Side-chain substitutions in a minibinder against an Alteromonadaceae opacity protein

The surface that the binder covered on this Alteromonadaceae opacity protein was built mostly of strands, with aromatic and aliphatic side chains interspersed among many acidic ones. The 72-residue minibinder met it with its first and third helices and the loop leading into the third.

Target sequence: MKKTLLACLLAVASTTANADWNAGLSYINLSDSDDGMDMSLGGIVGHASYDYAISDKFTLVPEFRLGVGVTDDEMVVFATPVEVELDLFSAFSVRAQYEVTEQLYVFANPSYGYAKFKITIPAFSESDSDGDWEFGYGAGAGYQVSDSTALEVRYESFDGTGALSAGVSFSF

Starting binder: MSMKEKKALFAQLIVDAKKVVDRRKAEGLGSEDELEAELEALFEQAFGGEGSRLQRPLFRAIVLVSKLQLRQ

The two are predicted to dock like this:
Amino acid sequence: MKKTLLACLLAVASTTANADWNAGLSYINLSDSDDGMDMSLGGIVGHASYDYAISDKFTLVPEFRLGVGVTDDEMVVFATPVEVELDLFSAFSVRAQYEVTEQLYVFANPSYGYAKFKITIPAFSESDSDGDWEFGYGAGAGYQVSDSTALEVRYESFDGTGALSAGVSFSF
Amino acid sequence: MSMKEKKALFAQLIVDAKKVVDRRKAEGLGSEDELEAELEALFEQAFGGEGSRLQRPLFRAIVLVSKLQLRQ
């Protein structure tokens, strides 16, 4: 399943072989520091985006992200252990990206993201899932390690839930 | 609202949800749809729609465990 997601993202990037496209992978951690819950959920996310240059240093970058959870967290309800994991993450964003140096850029992005969570009660072999769309915004930075490869970090907030990402992006 | 106040609200929500389940069992009220509706009202009273995205899996966990306890 996760290998299929990666293959699909790479295939999409390959079929659009134009010098302004990007695709990549990142690790994302969703955490809730504002609601008094002690929960942290990790996932792997693929992205595809397009560079629409506005000026020599300013680029608008529409971006689509799709990811799956790779970690879970536990809680207890009525003395019953419950596991929670991220099932699906997706987001549409438009970055405002600025070239600080030839290798360093910074960006900010409004986003509209979907997160679906899976809840499992192992003792009863029961599960449920729920998801919603939320507006978010974030900021990040990238460092180009070559003409075609950048390392990125990003922090976003989706209605009180923090999302910290780190990954790699490839230009085509 | 502070982080400590939010933790206290979550802890109280779990206690109150347990009371709802126990009352419904004692009264022979087995409808899971009505149970979920009552729990949703309790959640709205506690947070007034000010919840975060991660509060949703907490609420769903409470609902799911509550339904399982009602079936017992």

Every structure and every effect on binding described here came from calculation, and none was measured.

The first design combined Ser52→Thr and Arg53→Trp, where the binder's loop enters helix 3, and predicted affinity increased. Threonine kept the hydrogen bond to target Asp32 but lost those to Asp35. Tryptophan traded arginine's salt bridge with target Asp132 for a hydrogen bond to that residue's backbone, and added packing against Phe89 and Tyr114. A broad ring plausibly suited this partly aromatic patch, though neither substitution was tested alone. This became the working design.

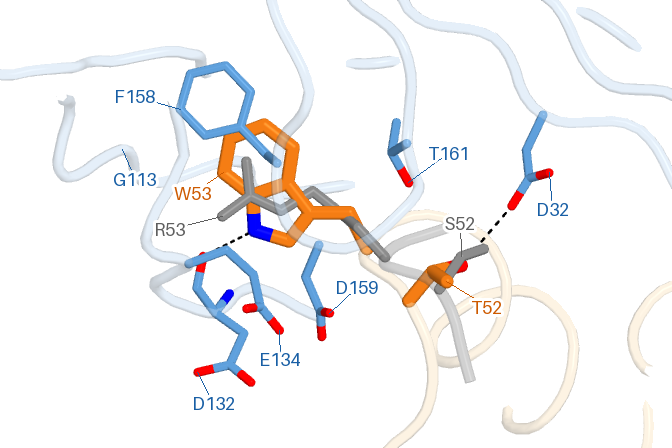
Ser52→Thr and Arg53→Trp, with old side chains gray, new ones orange, and target residues including Asp32, Asp132 and Phe158 blue. Here and below, any dashes link polar atoms that lie close in one sampled model; the text counts only contacts that most of the models share.

Ala17→Lys with Lys18→Tyr, in helix 1, was disfavored by the calculation. Both positions lay against target Phe78 before and after. Elsewhere some contacts formed, but binder Leu54 lost a backbone hydrogen bond to target Thr161 and binder Ile62 left target Val77, suggesting an unhelpful shift in how the binder sat. The pair was dropped.

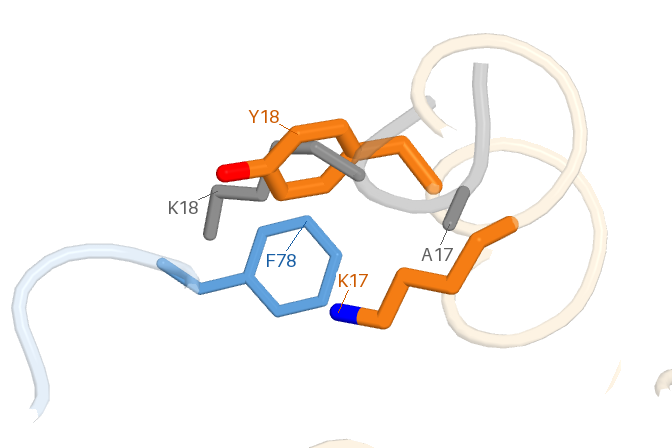
Ala17→Lys and Lys18→Tyr beside target Phe78.

Leu68→Val, in helix 3, was predicted to be tolerated, with no clear change. The shorter side chain still reached target Phe124 and Glu126, which may explain the tie. Leucine stayed.

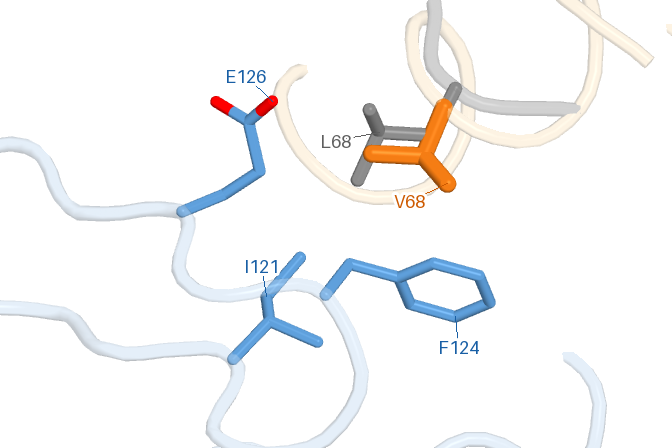
Leu68→Val with target Ile121, Phe124 and Glu126.

Gln55→His with Leu68→Tyr, both in helix 3, left predicted affinity about the same. Histidine rested on target Met37 as glutamine had, while tyrosine held on to target Phe124 but let go of Glu126. Neither ring found a new partner, and neither was kept.

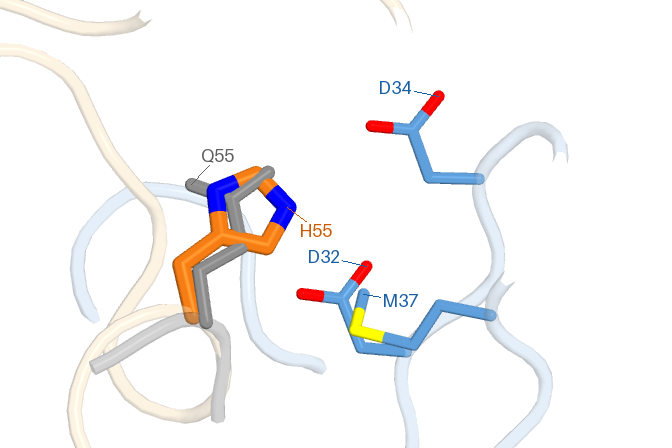
Gln55→His with target Asp32, Asp34 and Met37.

Ile14→Trp in helix 1 with Ala61→Trp in helix 3 was predicted to be severely damaging. Isoleucine had leaned on target Phe78, and alanine had just grazed target Val82 and Ile119. The altered binder could not be placed reliably, so its contacts were unknown. Crowding by one or both large rings was a reasonable guess, and the design was set aside.

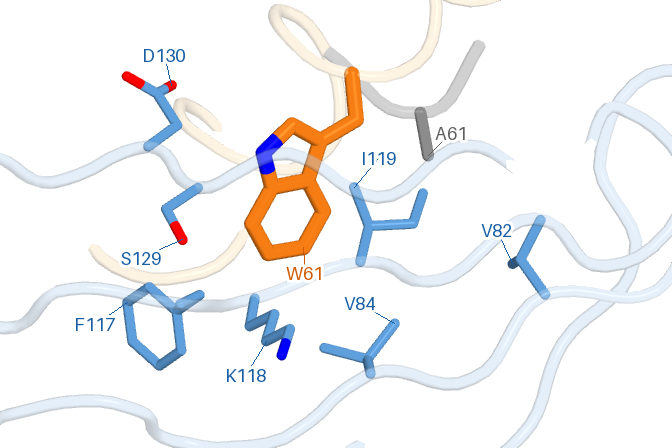
Ala61→Trp with target residues including Val82, Val84, Phe117 and Ile119.

Gly51→Ala, in the loop before helix 3, was predicted to boost binding. Glycine had skimmed target Glu134 and Asp159, and alanine only brushed Asp159, so direct contact did not explain the gain. Alanine restricts the backbone more than glycine and may have steadied the loop. Salt bridges appeared from binder Lys7 to target Asp38 and from binder Arg56 to target Asp159, while some packing against target Met37 disappeared. Ala51 joined the working design.

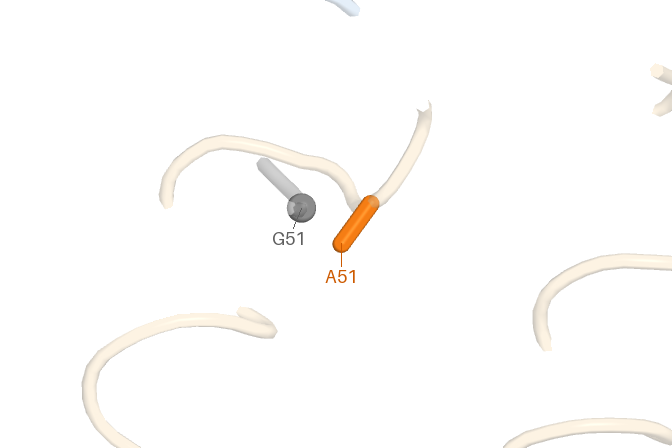
Gly51→Ala, with no target residue near enough to be drawn.

Met3→Tyr in helix 1 with Ala61→Val in helix 3 was strongly disfavored by the calculation. Tyrosine exchanged methionine's packing against target Asp32 for a hydrogen bond to the backbone of target Ser33. Valine pressed more fully on target Val82 and Ile119, yet the binder lost its Lys7 salt bridge and contacts with target Val77 and Phe78. Extra bulk at position 61 may have pushed the helix outward. That would also fit the tryptophan result, although each came with a second substitution. Both were discarded.

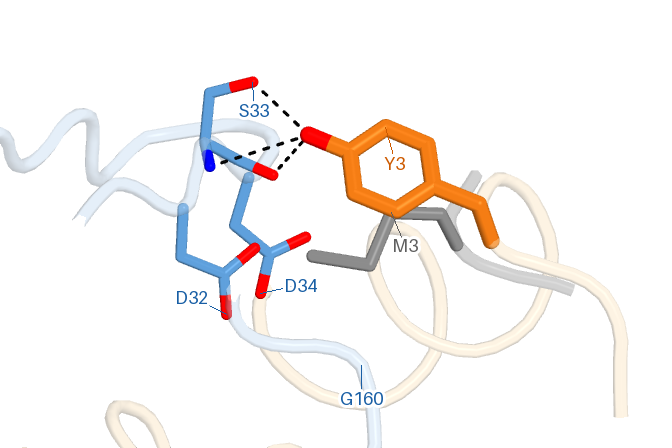
Met3→Tyr with target Asp32, Ser33, Asp34 and Gly160.

Gln69→Phe, near the end of helix 3, was computed to be favorable. Glutamine had touched target Phe78 and hydrogen-bonded to its backbone. Phenylalanine gave up that bond but lay against both Phe78 and Phe124, two rings on target loops. Aromatic packing was apparently worth more here than the polar link, and Phe69 was carried forward.

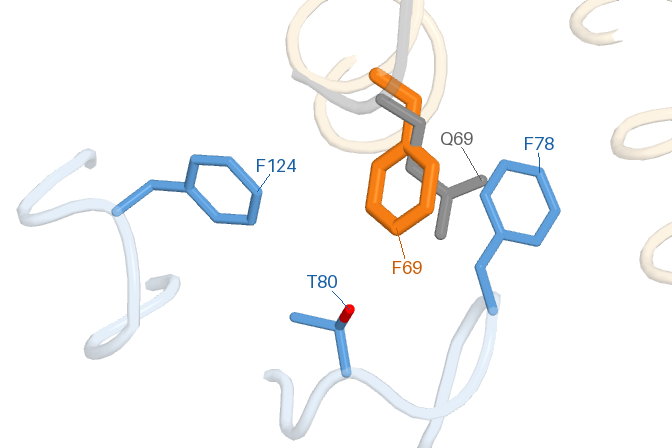
Gln69→Phe with target Phe78, Thr80 and Phe124.

With Phe10→Val and Lys18→Val, both in helix 1, predicted affinity decreased sharply. Position 10 lost its glancing contact with target Met75, and position 18 stayed on target Phe78. Binder Lys7 lost its salt bridge, while binder Arg56 swapped target Glu134 for Asp130. These changes hardly accounted for so large a drop. Valine branches close to the backbone and fits helices poorly, so two of them may have unsettled this one. The working design stood.

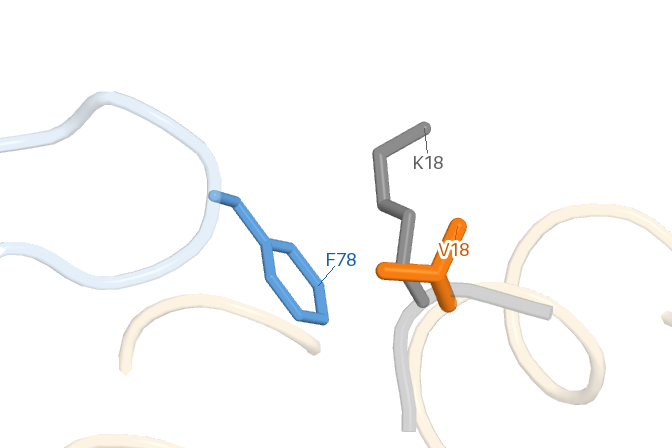
Lys18→Val beside target Phe78.

Leu68→Val was tried again, now next to binder Phe69, and was computed to be neutral. Valine once more preserved the contacts with target Phe124 and Glu126, so leucine's extra reach seemed unimportant. The substitution was not adopted.

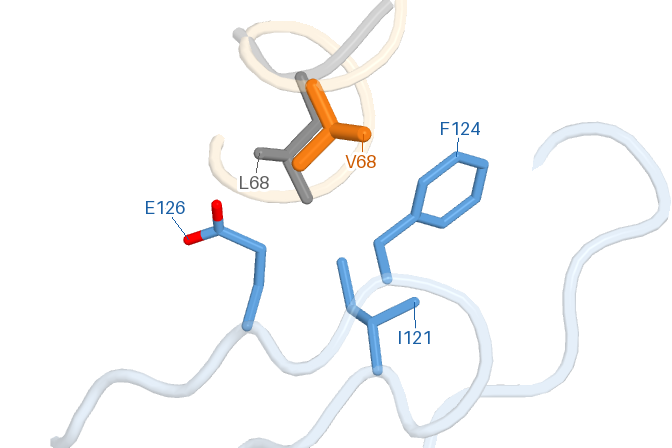
Leu68→Val among target Ile121, Phe124 and Glu126.

Val21→Lys in helix 1 with Leu64→Gln in helix 3 was predicted to diminish binding. Lysine made fuller contact with target Phe78 than valine had. However, leucine had sat against target Ile121, whereas glutamine only grazed Ile121 and Asp128. Weakening that hydrophobic pairing was a plausible cost, though the lysine could also have contributed. Neither was retained.

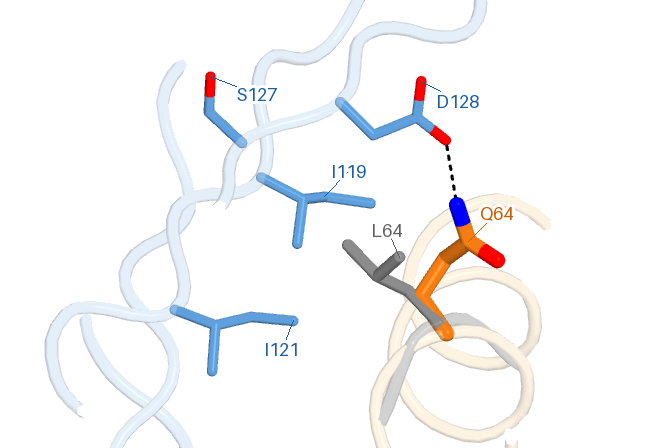
Leu64→Gln with target Ile119, Ile121, Ser127 and Asp128.

Arg56→Met with Arg71→Glu, toward opposite ends of helix 3, was computed to be unfavorable. Arg56 had formed salt bridges with target Asp132, Glu134 and Asp159. Methionine lay along target Phe117 and Asp130 through Asp132 but offered no charge to pair with the acids. Position 71 lost its faint contact with target Glu126, which glutamate would tend to repel. Making the binder more negative probably suited this acidic surface poorly, and both arginines stayed.

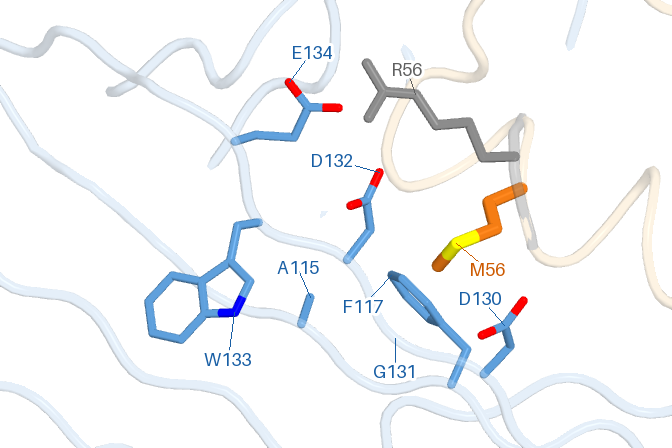
Arg56→Met with target residues including Phe117, Asp130, Asp132 and Glu134.

Phe10→Met in helix 1 with Leu58→Gln in helix 3 was predicted to be advantageous. Methionine had no lasting target contact, where phenylalanine had brushed target Met75. Glutamine kept leucine's contacts with target Met39 and Met75 but lost Val84. Nothing at either site explained the gain. Elsewhere, binder Leu54 gained packing against target Leu30 and Leu41, while binder Phe69 slipped off target Phe124, so the interface may have resettled to its net benefit. Both substitutions entered the working design.

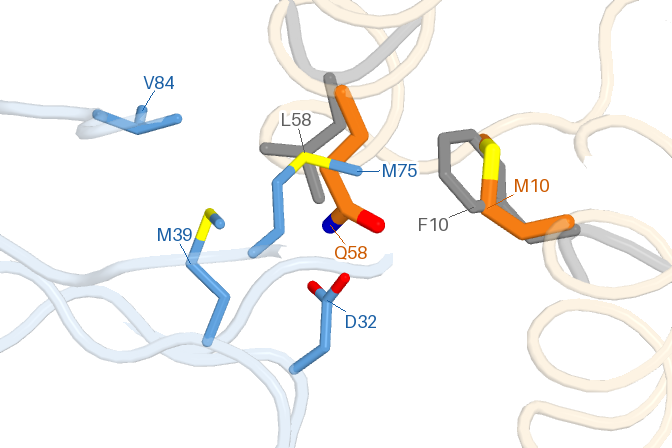
Phe10→Met and Leu58→Gln with target Asp32, Met39, Met75 and Val84.

Lys4→His, early in helix 1, left predicted affinity essentially unchanged. Either side chain made only marginal contact with target Asp34, consistent with a peripheral position. Lysine remained.

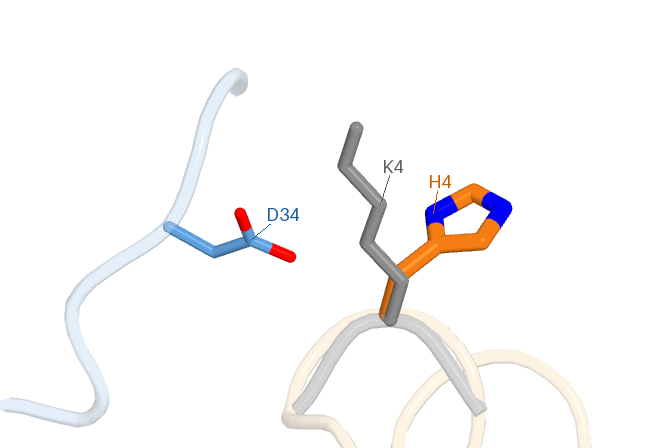
Lys4→His near target Asp34.

Trp53→Phe with Ile62→Val, both in helix 3, was predicted to be tolerated without clear gain. The smaller ring kept target Ala115, Glu134 and Phe158 and added packing against Thr161, but no longer reached Phe89, Gly113 or Tyr114. Valine met target Val77 as isoleucine had. Tryptophan's full span therefore seemed dispensable, at least in this pairing, but the working design was left as it was.

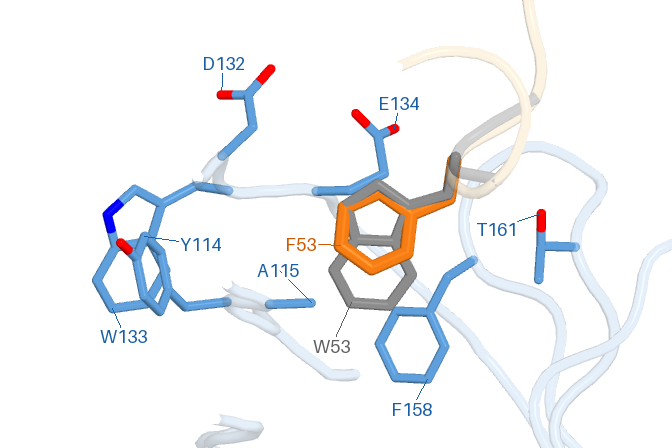
Trp53→Phe with target residues including Tyr114, Ala115, Glu134 and Phe158.

The best design overall carried Phe10→Met, Gly51→Ala, Ser52→Thr, Arg53→Trp, Leu58→Gln and Gln69→Phe. The calculation favored it by a wide margin over the start and modelled its interface with confidence.

Its sequence: MSMKEKKALMAQLIVDAKKVVDRRKAEGLGSEDELEAELEALFEQAFGGEATWLQRPQFRAIVLVSKLFLRQ

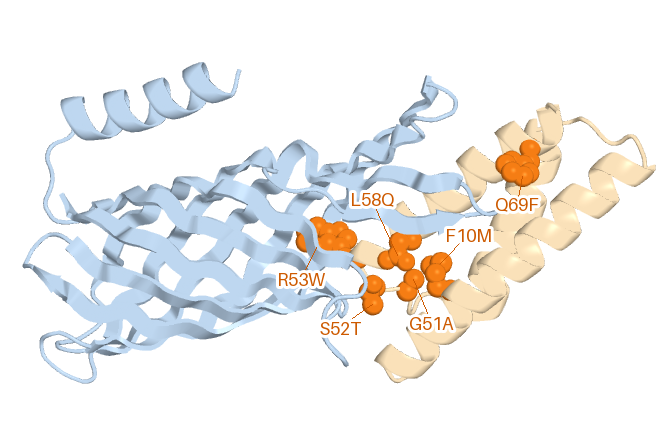
The whole final complex, with the target pale blue, the binder pale orange, and side chains that differ from the start as orange spheres.

Against this target, the predictions favored an interface carried by binder helix 3. At its beginning, they favored alanine at loop position 51 and, taken together, threonine at 52 and an aromatic ring at 53 facing target Ala115 and Phe158. Binder Leu54 and Pro57 packed broadly, though neither was varied, and Arg56 supplied positive charge to target Asp132, Glu134 and Asp159. Farther along, the preferred design placed hydrophobic side chains at 62, 64 and 65 against target Val77 and Ile121, and phenylalanine at 69 against target Phe78, which helix 1 also covered. Glutamine at 58 was favored together with methionine at 10, while positions 4, 55 and 68 accepted the alternatives tried.

The cautions all came from paired substitutions and were therefore less certain. The predictions argued against anything bulkier than alanine at 61, a polar residue at 64, loss of positive charge at 56 and 71, paired valines at 10 and 18, and new large rings on the target-facing side of helix 1.